Biochemist: This site on a DUF3846 domain-containing protein from Bacillota mixes oily side chains, which favor burial, with acidic ones, which need water or polar partners. How does a nanobody accommodate both?

The target sequence is: MKDDNKIRVLKIEPGKMPYEKEMVNDLEGIQAEVGGFFECVYLEDGCIAVVNEEGKLNGMELNRRIGNDIIAGPFFICGDSEDGEFVSLTDVECEKYMGEFKGIPEFSGDEPEAQPRMTFISFKY

The starting nanobody is: EVQLLESGGGEVQPGGSLRLSCAASGFILRRYLISWYRQAPGKQREWVSEIYPGTITSYAESVKGRFTISRDNAKNTLYLQMSSLRAEDTAVYYCAKTIRRGGELVVDHWGQGTLVTVKP

This is the structural model for those sequences.
Amino acid sequence: MKDDNKIRVLKIEPGKMPYEKEMVNDLEGIQAEVGGFFECVYLEDGCIAVVNEEGKLNGMELNRRIGNDIIAGPFFICGDSEDGEFVSLTDVECEKYMGEFKGIPEFSGDEPEAQPRMTFISFKY
Amino acid sequence: EVQLLESGGGEVQPGGSLRLSCAASGFILRRYLISWYRQAPGKQREWVSEIYPGTITSYAESVKGRFTISRDNAKNTLYLQMSSLRAEDTAVYYCAKTIRRGGELVVDHWGQGTLVTVKP
Repeated sequence: MKDDNKIRVLKIEPGKMPYEKEMVNDLEGIQAEVGGFFECVYLEDGCIAVVNEEGKLNGMELNRRIGNDIIAGPFFICGDSEDGEFVSLTDVECEKYMGEFKGIPEFSGDEPEAQPRMTFISFKY
Repeated sequence: EVQLLESGGGEVQPGGSLRLSCAASGFILRRYLISWYRQAPGKQREWVSEIYPGTITSYAESVKGRFTISRDNAKNTLYLQMSSLRAEDTAVYYCAKTIRRGGELVVDHWGQGTLVTVKP
């Protein structure tokens, strides 16, 4: 077992305060953190929110708002390298996102952004 | 308009190497799950390899250790470096932009394919 490919991230779970942790930076490690397949939401400072790509479809608990979307399920924030790799957050970035996500919002479930997206593939069959 | 254009296919001897390219346009390649598939004559198309955002890669067992997926983000181009090629690797190779829907992997766009022939 190799644990030497670890990065420091900010983990954000539904209903909980964010916390720093190390995670294994490979497919299995990422899937364990977000509870399945993942997608990326690119943040304005170049950091990445790595989220479950079908969290709403899979019925995961609503977690936090990012931009114009509501994220369901656990997610984490990490840095982005020039080569497109996930990298550790800096201390400044950790403090920034800790502050942004420390509030635990309440969702009614009726918000438009809480609904699963339907993928329309009009000419790909 | 989304386009995926493969190149680099050809004839090669067993044990040889070949690098396939897939030039993408109409979207930012590194932001999506992008895959290589292949289809041998008379067979169903099969998954070969994929690359996620974050440069996280995965391989079919049959190619693990022999094939390497990569991308050049500045050129918006995907690569498949194939080494130790075998006759069973003969196929048309496709790159694919993929998304997940309902827990299933769905190909959003296919490339046209490039033929790789490994001579017996």

Structural biologist: We can compare variants, each built on the best design so far, the parent sequence. However plausible, the structures and binding effects are predictions, not measurements. Numbering runs sequentially along each chain, without an antibody scheme, and every change is in the binder.

Biochemist: In CDR2, G54 makes a backbone-to-backbone hydrogen bond with target G84. What does G54E do to engagement?

Structural biologist: Predicted engagement is far weaker, with no reliable bound structure. Such a close backbone approach may require glycine's small size or flexibility.

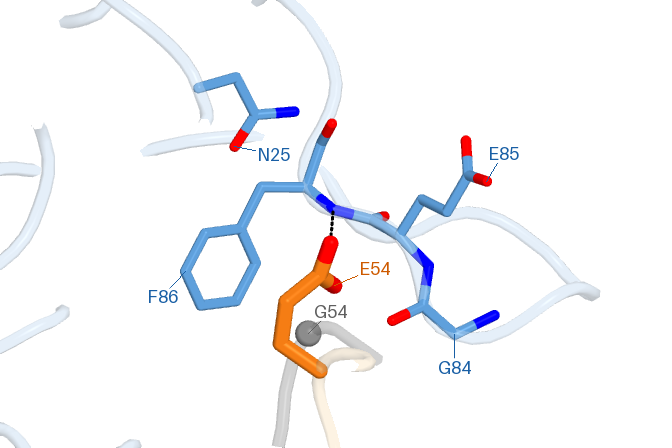
G54E beside target N25, G84, E85 and F86, with the old side chain gray, the new one orange and target residues blue. Dashes in these pictures mark polar contacts in a single prediction; the description keeps to bonds found in a majority of the models.

Biochemist: P53 rests on target C40, while G103 in CDR3 grazes target E54. Does P53K with G103Y retain, exceed or fall short of the parent's binding?

Structural biologist: It falls far short in the prediction, and its placement is uncertain. Lysine may bring charge into a nonpolar patch, but either change could be responsible.

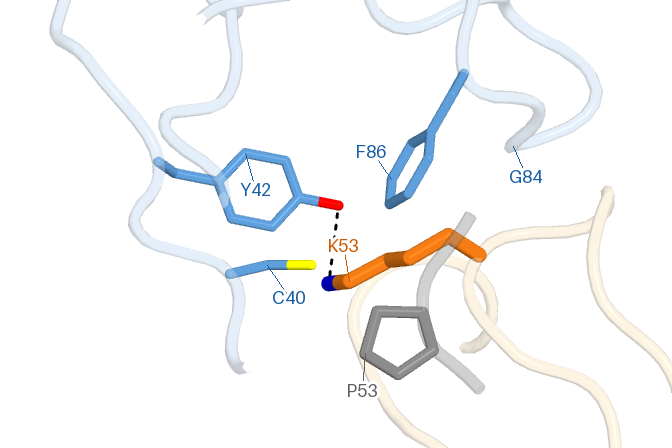
P53K with target C40, Y42, G84 and F86.

Biochemist: T55 hydrogen-bonds to the target's G84 backbone and leans on its E85. R101 lies against target T119 and bonds to its backbone. How does binding shift, if at all, with T55V and R101S?

Structural biologist: Computed binding hardly shifts, so the parent stays. V55 keeps only the contact with target E85, and S101 has no steady partner. The lost hydrogen bonds therefore seem dispensable.

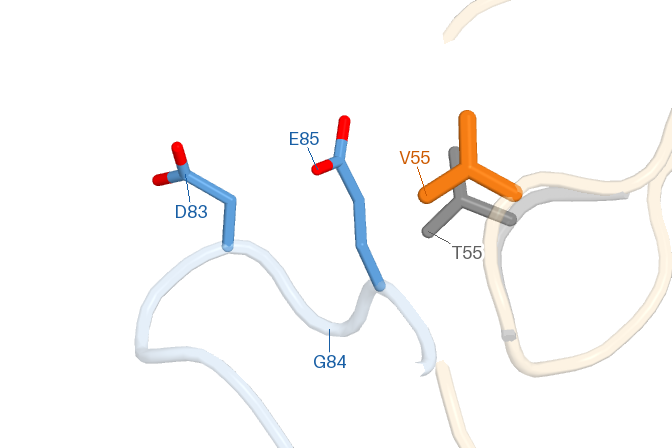
T55V with target D83, G84 and E85.

Biochemist: R31 in CDR1 lies against target Y42, while D108 in CDR3 has no regular target contact. Would you expect R31Y with D108L to loosen the hold?

Structural biologist: Yes, the modelled hold loosens. No dependable arrangement emerges, so contacts cannot tell us which change matters.

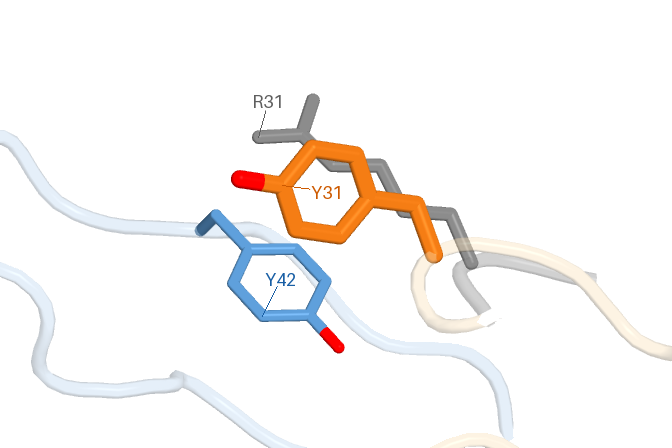
R31Y beside target Y42.

Biochemist: R100 in CDR3 touches target F37 and forms a salt bridge with target E53. Is R100H an improvement or a regression?

Structural biologist: A predicted improvement, and it becomes the parent sequence. H100 still meets F37 and replaces the salt bridge with a hydrogen bond from its own backbone to E53. A compact polar ring may suit these aromatic and acidic neighbors better than a long, mobile side chain.

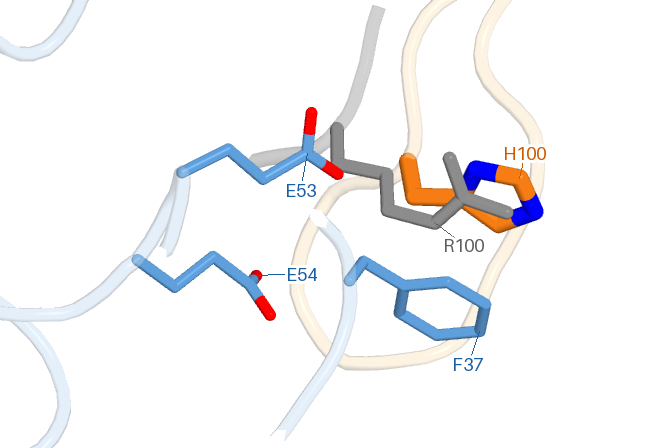
R100H with target F37, E53 and E54.

Biochemist: R30 in CDR1 forms a salt bridge with target D80, and Y52 in CDR2 covers target L27 and F38. How does R30Y with Y52L fare?

Structural biologist: It is predicted to fare far worse, without a trustworthy complex. Losing either the charge pair or the broad aromatic surface could explain that.

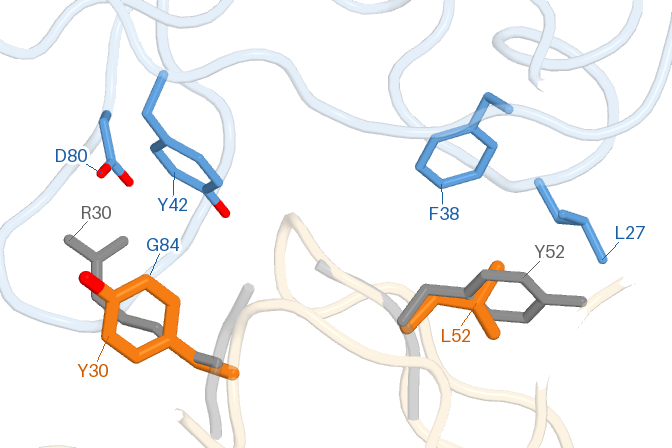
Y52L and R30Y with target L27, F38, Y42, D80 and G84.

Biochemist: H100 sits against target F37, its backbone bonded to target E53. Predict the consequence of H100W.

Structural biologist: Expected engagement is much weaker, and the binder has no convincing placement. Tryptophan's rigid double ring probably cannot fit where histidine sits and arginine can bend.

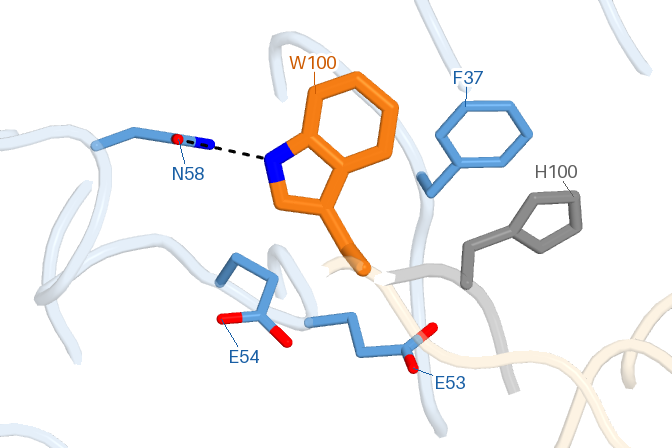
H100W with target F37, E53, E54 and N58.

Biochemist: Y52 contacts target L27 and F38, whereas D108 lacks a steady partner. Does Y52L with D108L match, exceed or trail the parent sequence?

Structural biologist: It trails far behind in computed binding, with no settled geometry. Both designs containing Y52L suffer badly, suggesting that the ring matters, although neither isolates it.

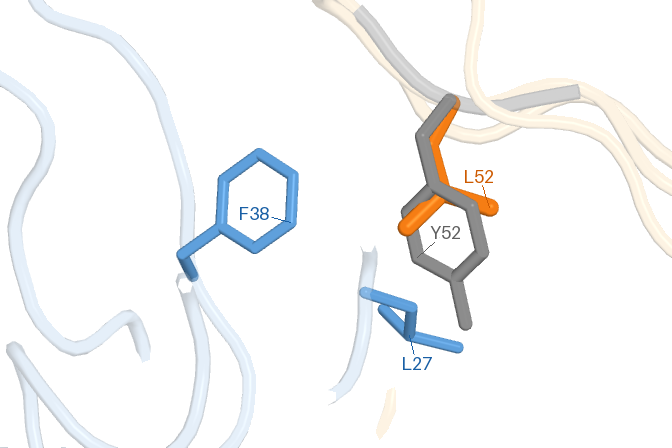
Y52L with target L27 and F38.

Biochemist: R31 meets target Y42, and Y52 meets target L27 and F38. Which way, if any, does binding move with R31D and Y52G?

Structural biologist: Sharply downward, by prediction, leaving the new contacts unresolved. Glycine removes the packing surface and aspartate brings negative charge toward an acidic target, so both could contribute.

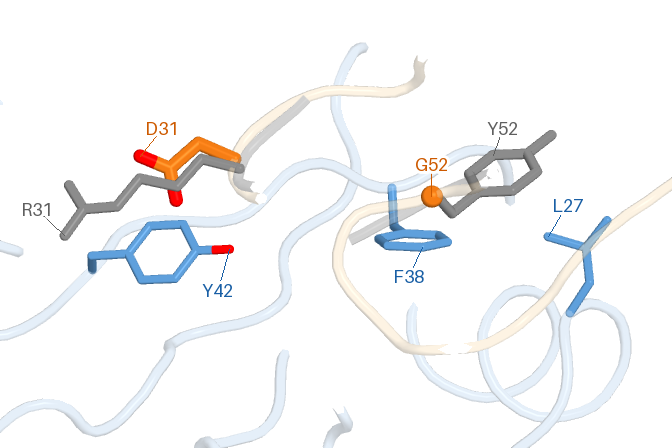
R31D and Y52G laid onto the parent's pose, with target L27, F38 and Y42.

Biochemist: S58 in CDR2 brushes target L27, and H100 engages target F37 and E53. Would the design with S58R and H100F hold any differently?

Structural biologist: Its predicted hold is much looser, with no clear binding mode. Phenylalanine is larger than histidine and lacks its polar nitrogens, but arginine beside an oily leucine might also be costly.

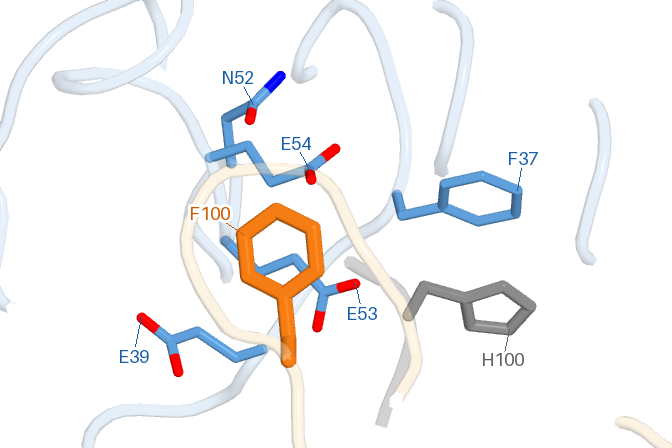
H100F laid onto the parent's pose, with target F37, E39, N52, E53 and E54.

Biochemist: I56 in CDR2 nestles against target D26, L27 and I30, while I99 in CDR3 lightly touches target T119. Is I56F with I99R a step forward or back?

Structural biologist: A large predicted step forward, and both changes enter the parent sequence. F56 contacts target N25, D26, I30 and F86, while R99 only skims target E53. Binder T55 loses its backbone-to-backbone bond with target G84. The ring's reach from the target's helix to its strand is a plausible reason, though added positive charge may help too.

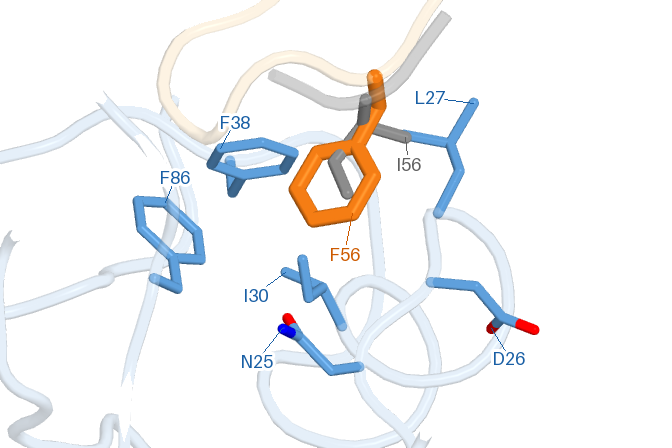
I56F with target N25, D26, L27, I30, F38 and F86.

Biochemist: In this parent, R101 touches target L57 and bonds to the target's R117 backbone, and R31 still meets target Y42. How does R31Y with R101I compare?

Structural biologist: It fares far worse in the prediction. Y31 keeps the Y42 contact, I101 scarcely reaches target E54 and L57, and binder R99 gains a hydrogen bond to target T119. Removing two positive charges may hurt against an acidic surface. Since the earlier design with R101S holds level, I suspect position 31 more.

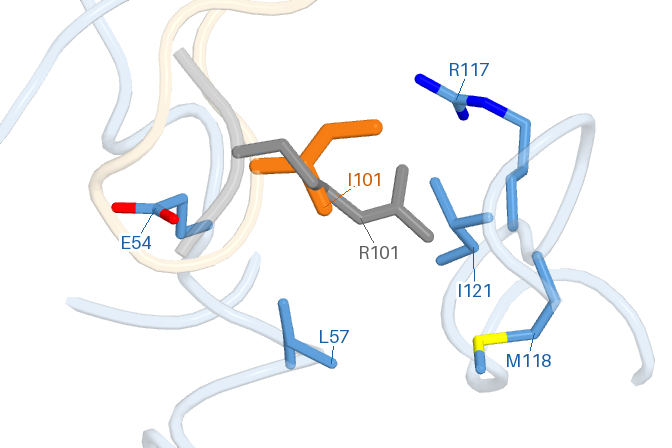
R101I with target E54, L57, R117, M118 and I121.

Biochemist: H100 retains its contacts with target F37 and E53, and G103 just brushes target F37 and E54. What consequence do you expect from H100Y with G103F?

Structural biologist: Far weaker predicted engagement, with no credible bound arrangement. Two larger rings may crowd this stretch of CDR3, consistent with the other bulky replacements for H100.

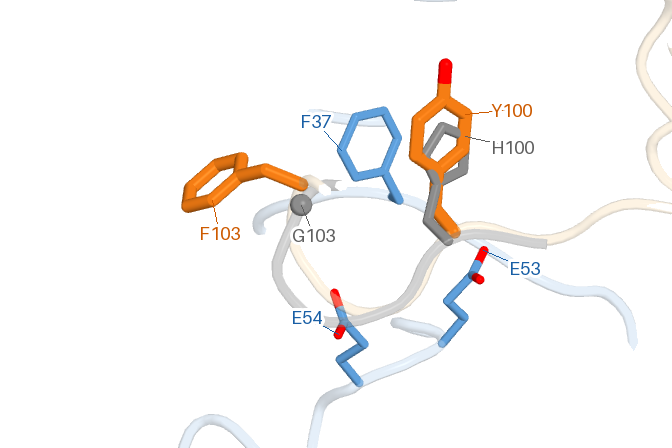
H100Y and G103F laid onto the parent's pose, with target F37, E53 and E54.

Biochemist: T55 still has a hydrogen bond to the target's G84 backbone, and the backbone of G102 in CDR3 bonds to target E54. Does T55L with G102Y retain, exceed or fall short of the parent's binding?

Structural biologist: It exceeds it in the model, and both changes carry forward. L55 lies against target G84 and E85, while Y102 keeps the backbone bond and adds contact with target L57. Binder H100 gains a hydrogen bond to target E53, as does the G103 backbone to target E54. Extra packing and a better seated CDR3 may explain the gain, though neither change can take sole credit.

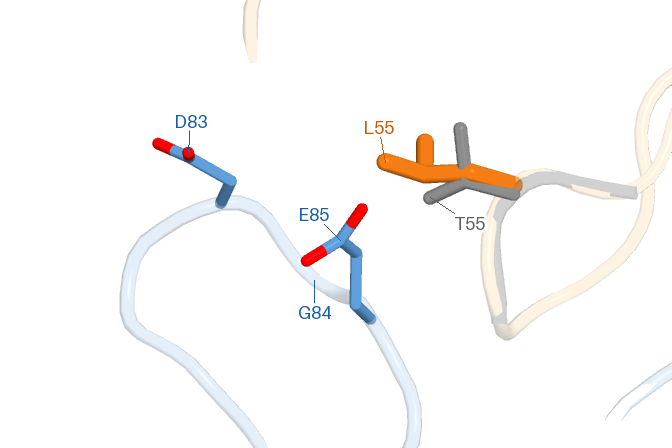
T55L with target D83, G84 and E85.

Biochemist: F56 touches target N25, D26, I30 and F86, and R101 now rests on target T119. Does binding shift with F56L and R101Y?

Structural biologist: Predicted binding stays about level, and the parent sequence is kept. L56 contacts target D26, L27, I30, F38 and F86, and Y101 meets target L57 and I121. Leucine, like phenylalanine but unlike isoleucine, reaches F86, so reach may matter more than aromaticity. The two changes could also offset each other.

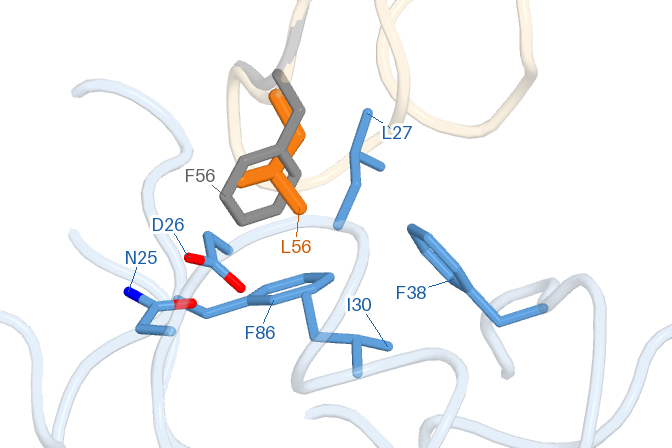
F56L with target N25, D26, L27, I30, F38 and F86.

Biochemist: P53 in CDR2 is tucked against target F38, C40 and F86. Would you expect P53S to loosen or tighten the hold?

Structural biologist: The computed hold loosens. S53 keeps target C40 and F86 but loses F38. Proline's nonpolar ring probably fills this patch better and may also steady the loop.

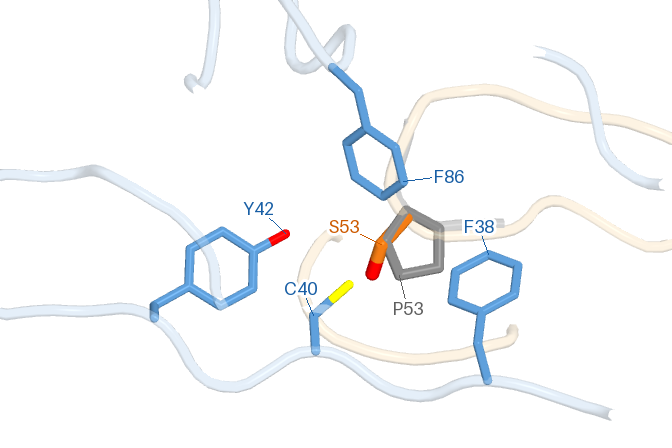
P53S with target F38, C40, Y42 and F86.

Biochemist: Which design ranks best overall?

Structural biologist: The one carrying T55L, I56F, I99R, R100H and G102Y. It is predicted to bind far better than the start, with a confidently modelled interface that includes a hydrogen bond from its framework residue N73 to the target's D83 backbone.

Its sequence is: EVQLLESGGGEVQPGGSLRLSCAASGFILRRYLISWYRQAPGKQREWVSEIYPGLFTSYAESVKGRFTISRDNAKNTLYLQMSSLRAEDTAVYYCAKTRHRYGELVVDHWGQGTLVTVKP

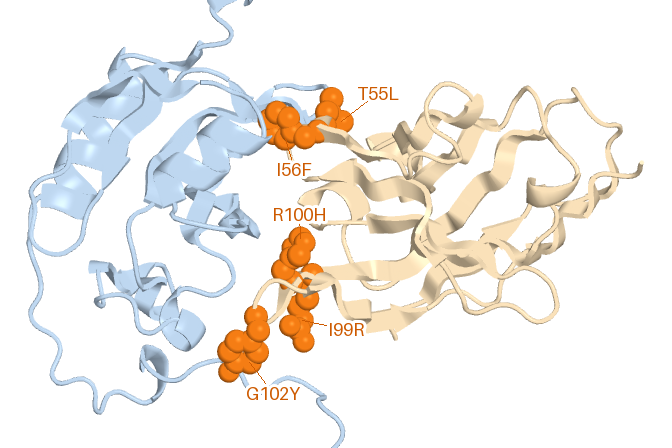
The whole final complex, with the target pale blue, the binder pale orange and side chains that differ from the start as orange spheres.

Biochemist: So what does this target want from a binder?

Structural biologist: The predictions favor a CDR2 that covers the target's nonpolar patch around L27, I30, F38 and F86, using aromatic Y52, compact P53 and phenylalanine, or perhaps leucine, at 56. Glycine at 54 allows the backbone bond to target G84, while position 55 can be hydrophobic. In CDR1, they favor keeping R30 opposite target D80 and R31 against target Y42, although that evidence, like that for Y52, comes from paired changes.

In CDR3, they favor histidine at 100 beside target F37, backbone hydrogen bonds to target E53 and E54, and possibly Y102 against target L57. Position 101 appears more forgiving. The things to avoid are glutamate at 54, serine at 53, larger rings at 100 and, less certainly, lysine at 53, bulk at 103, or losing the Y52 ring or the CDR1 arginines.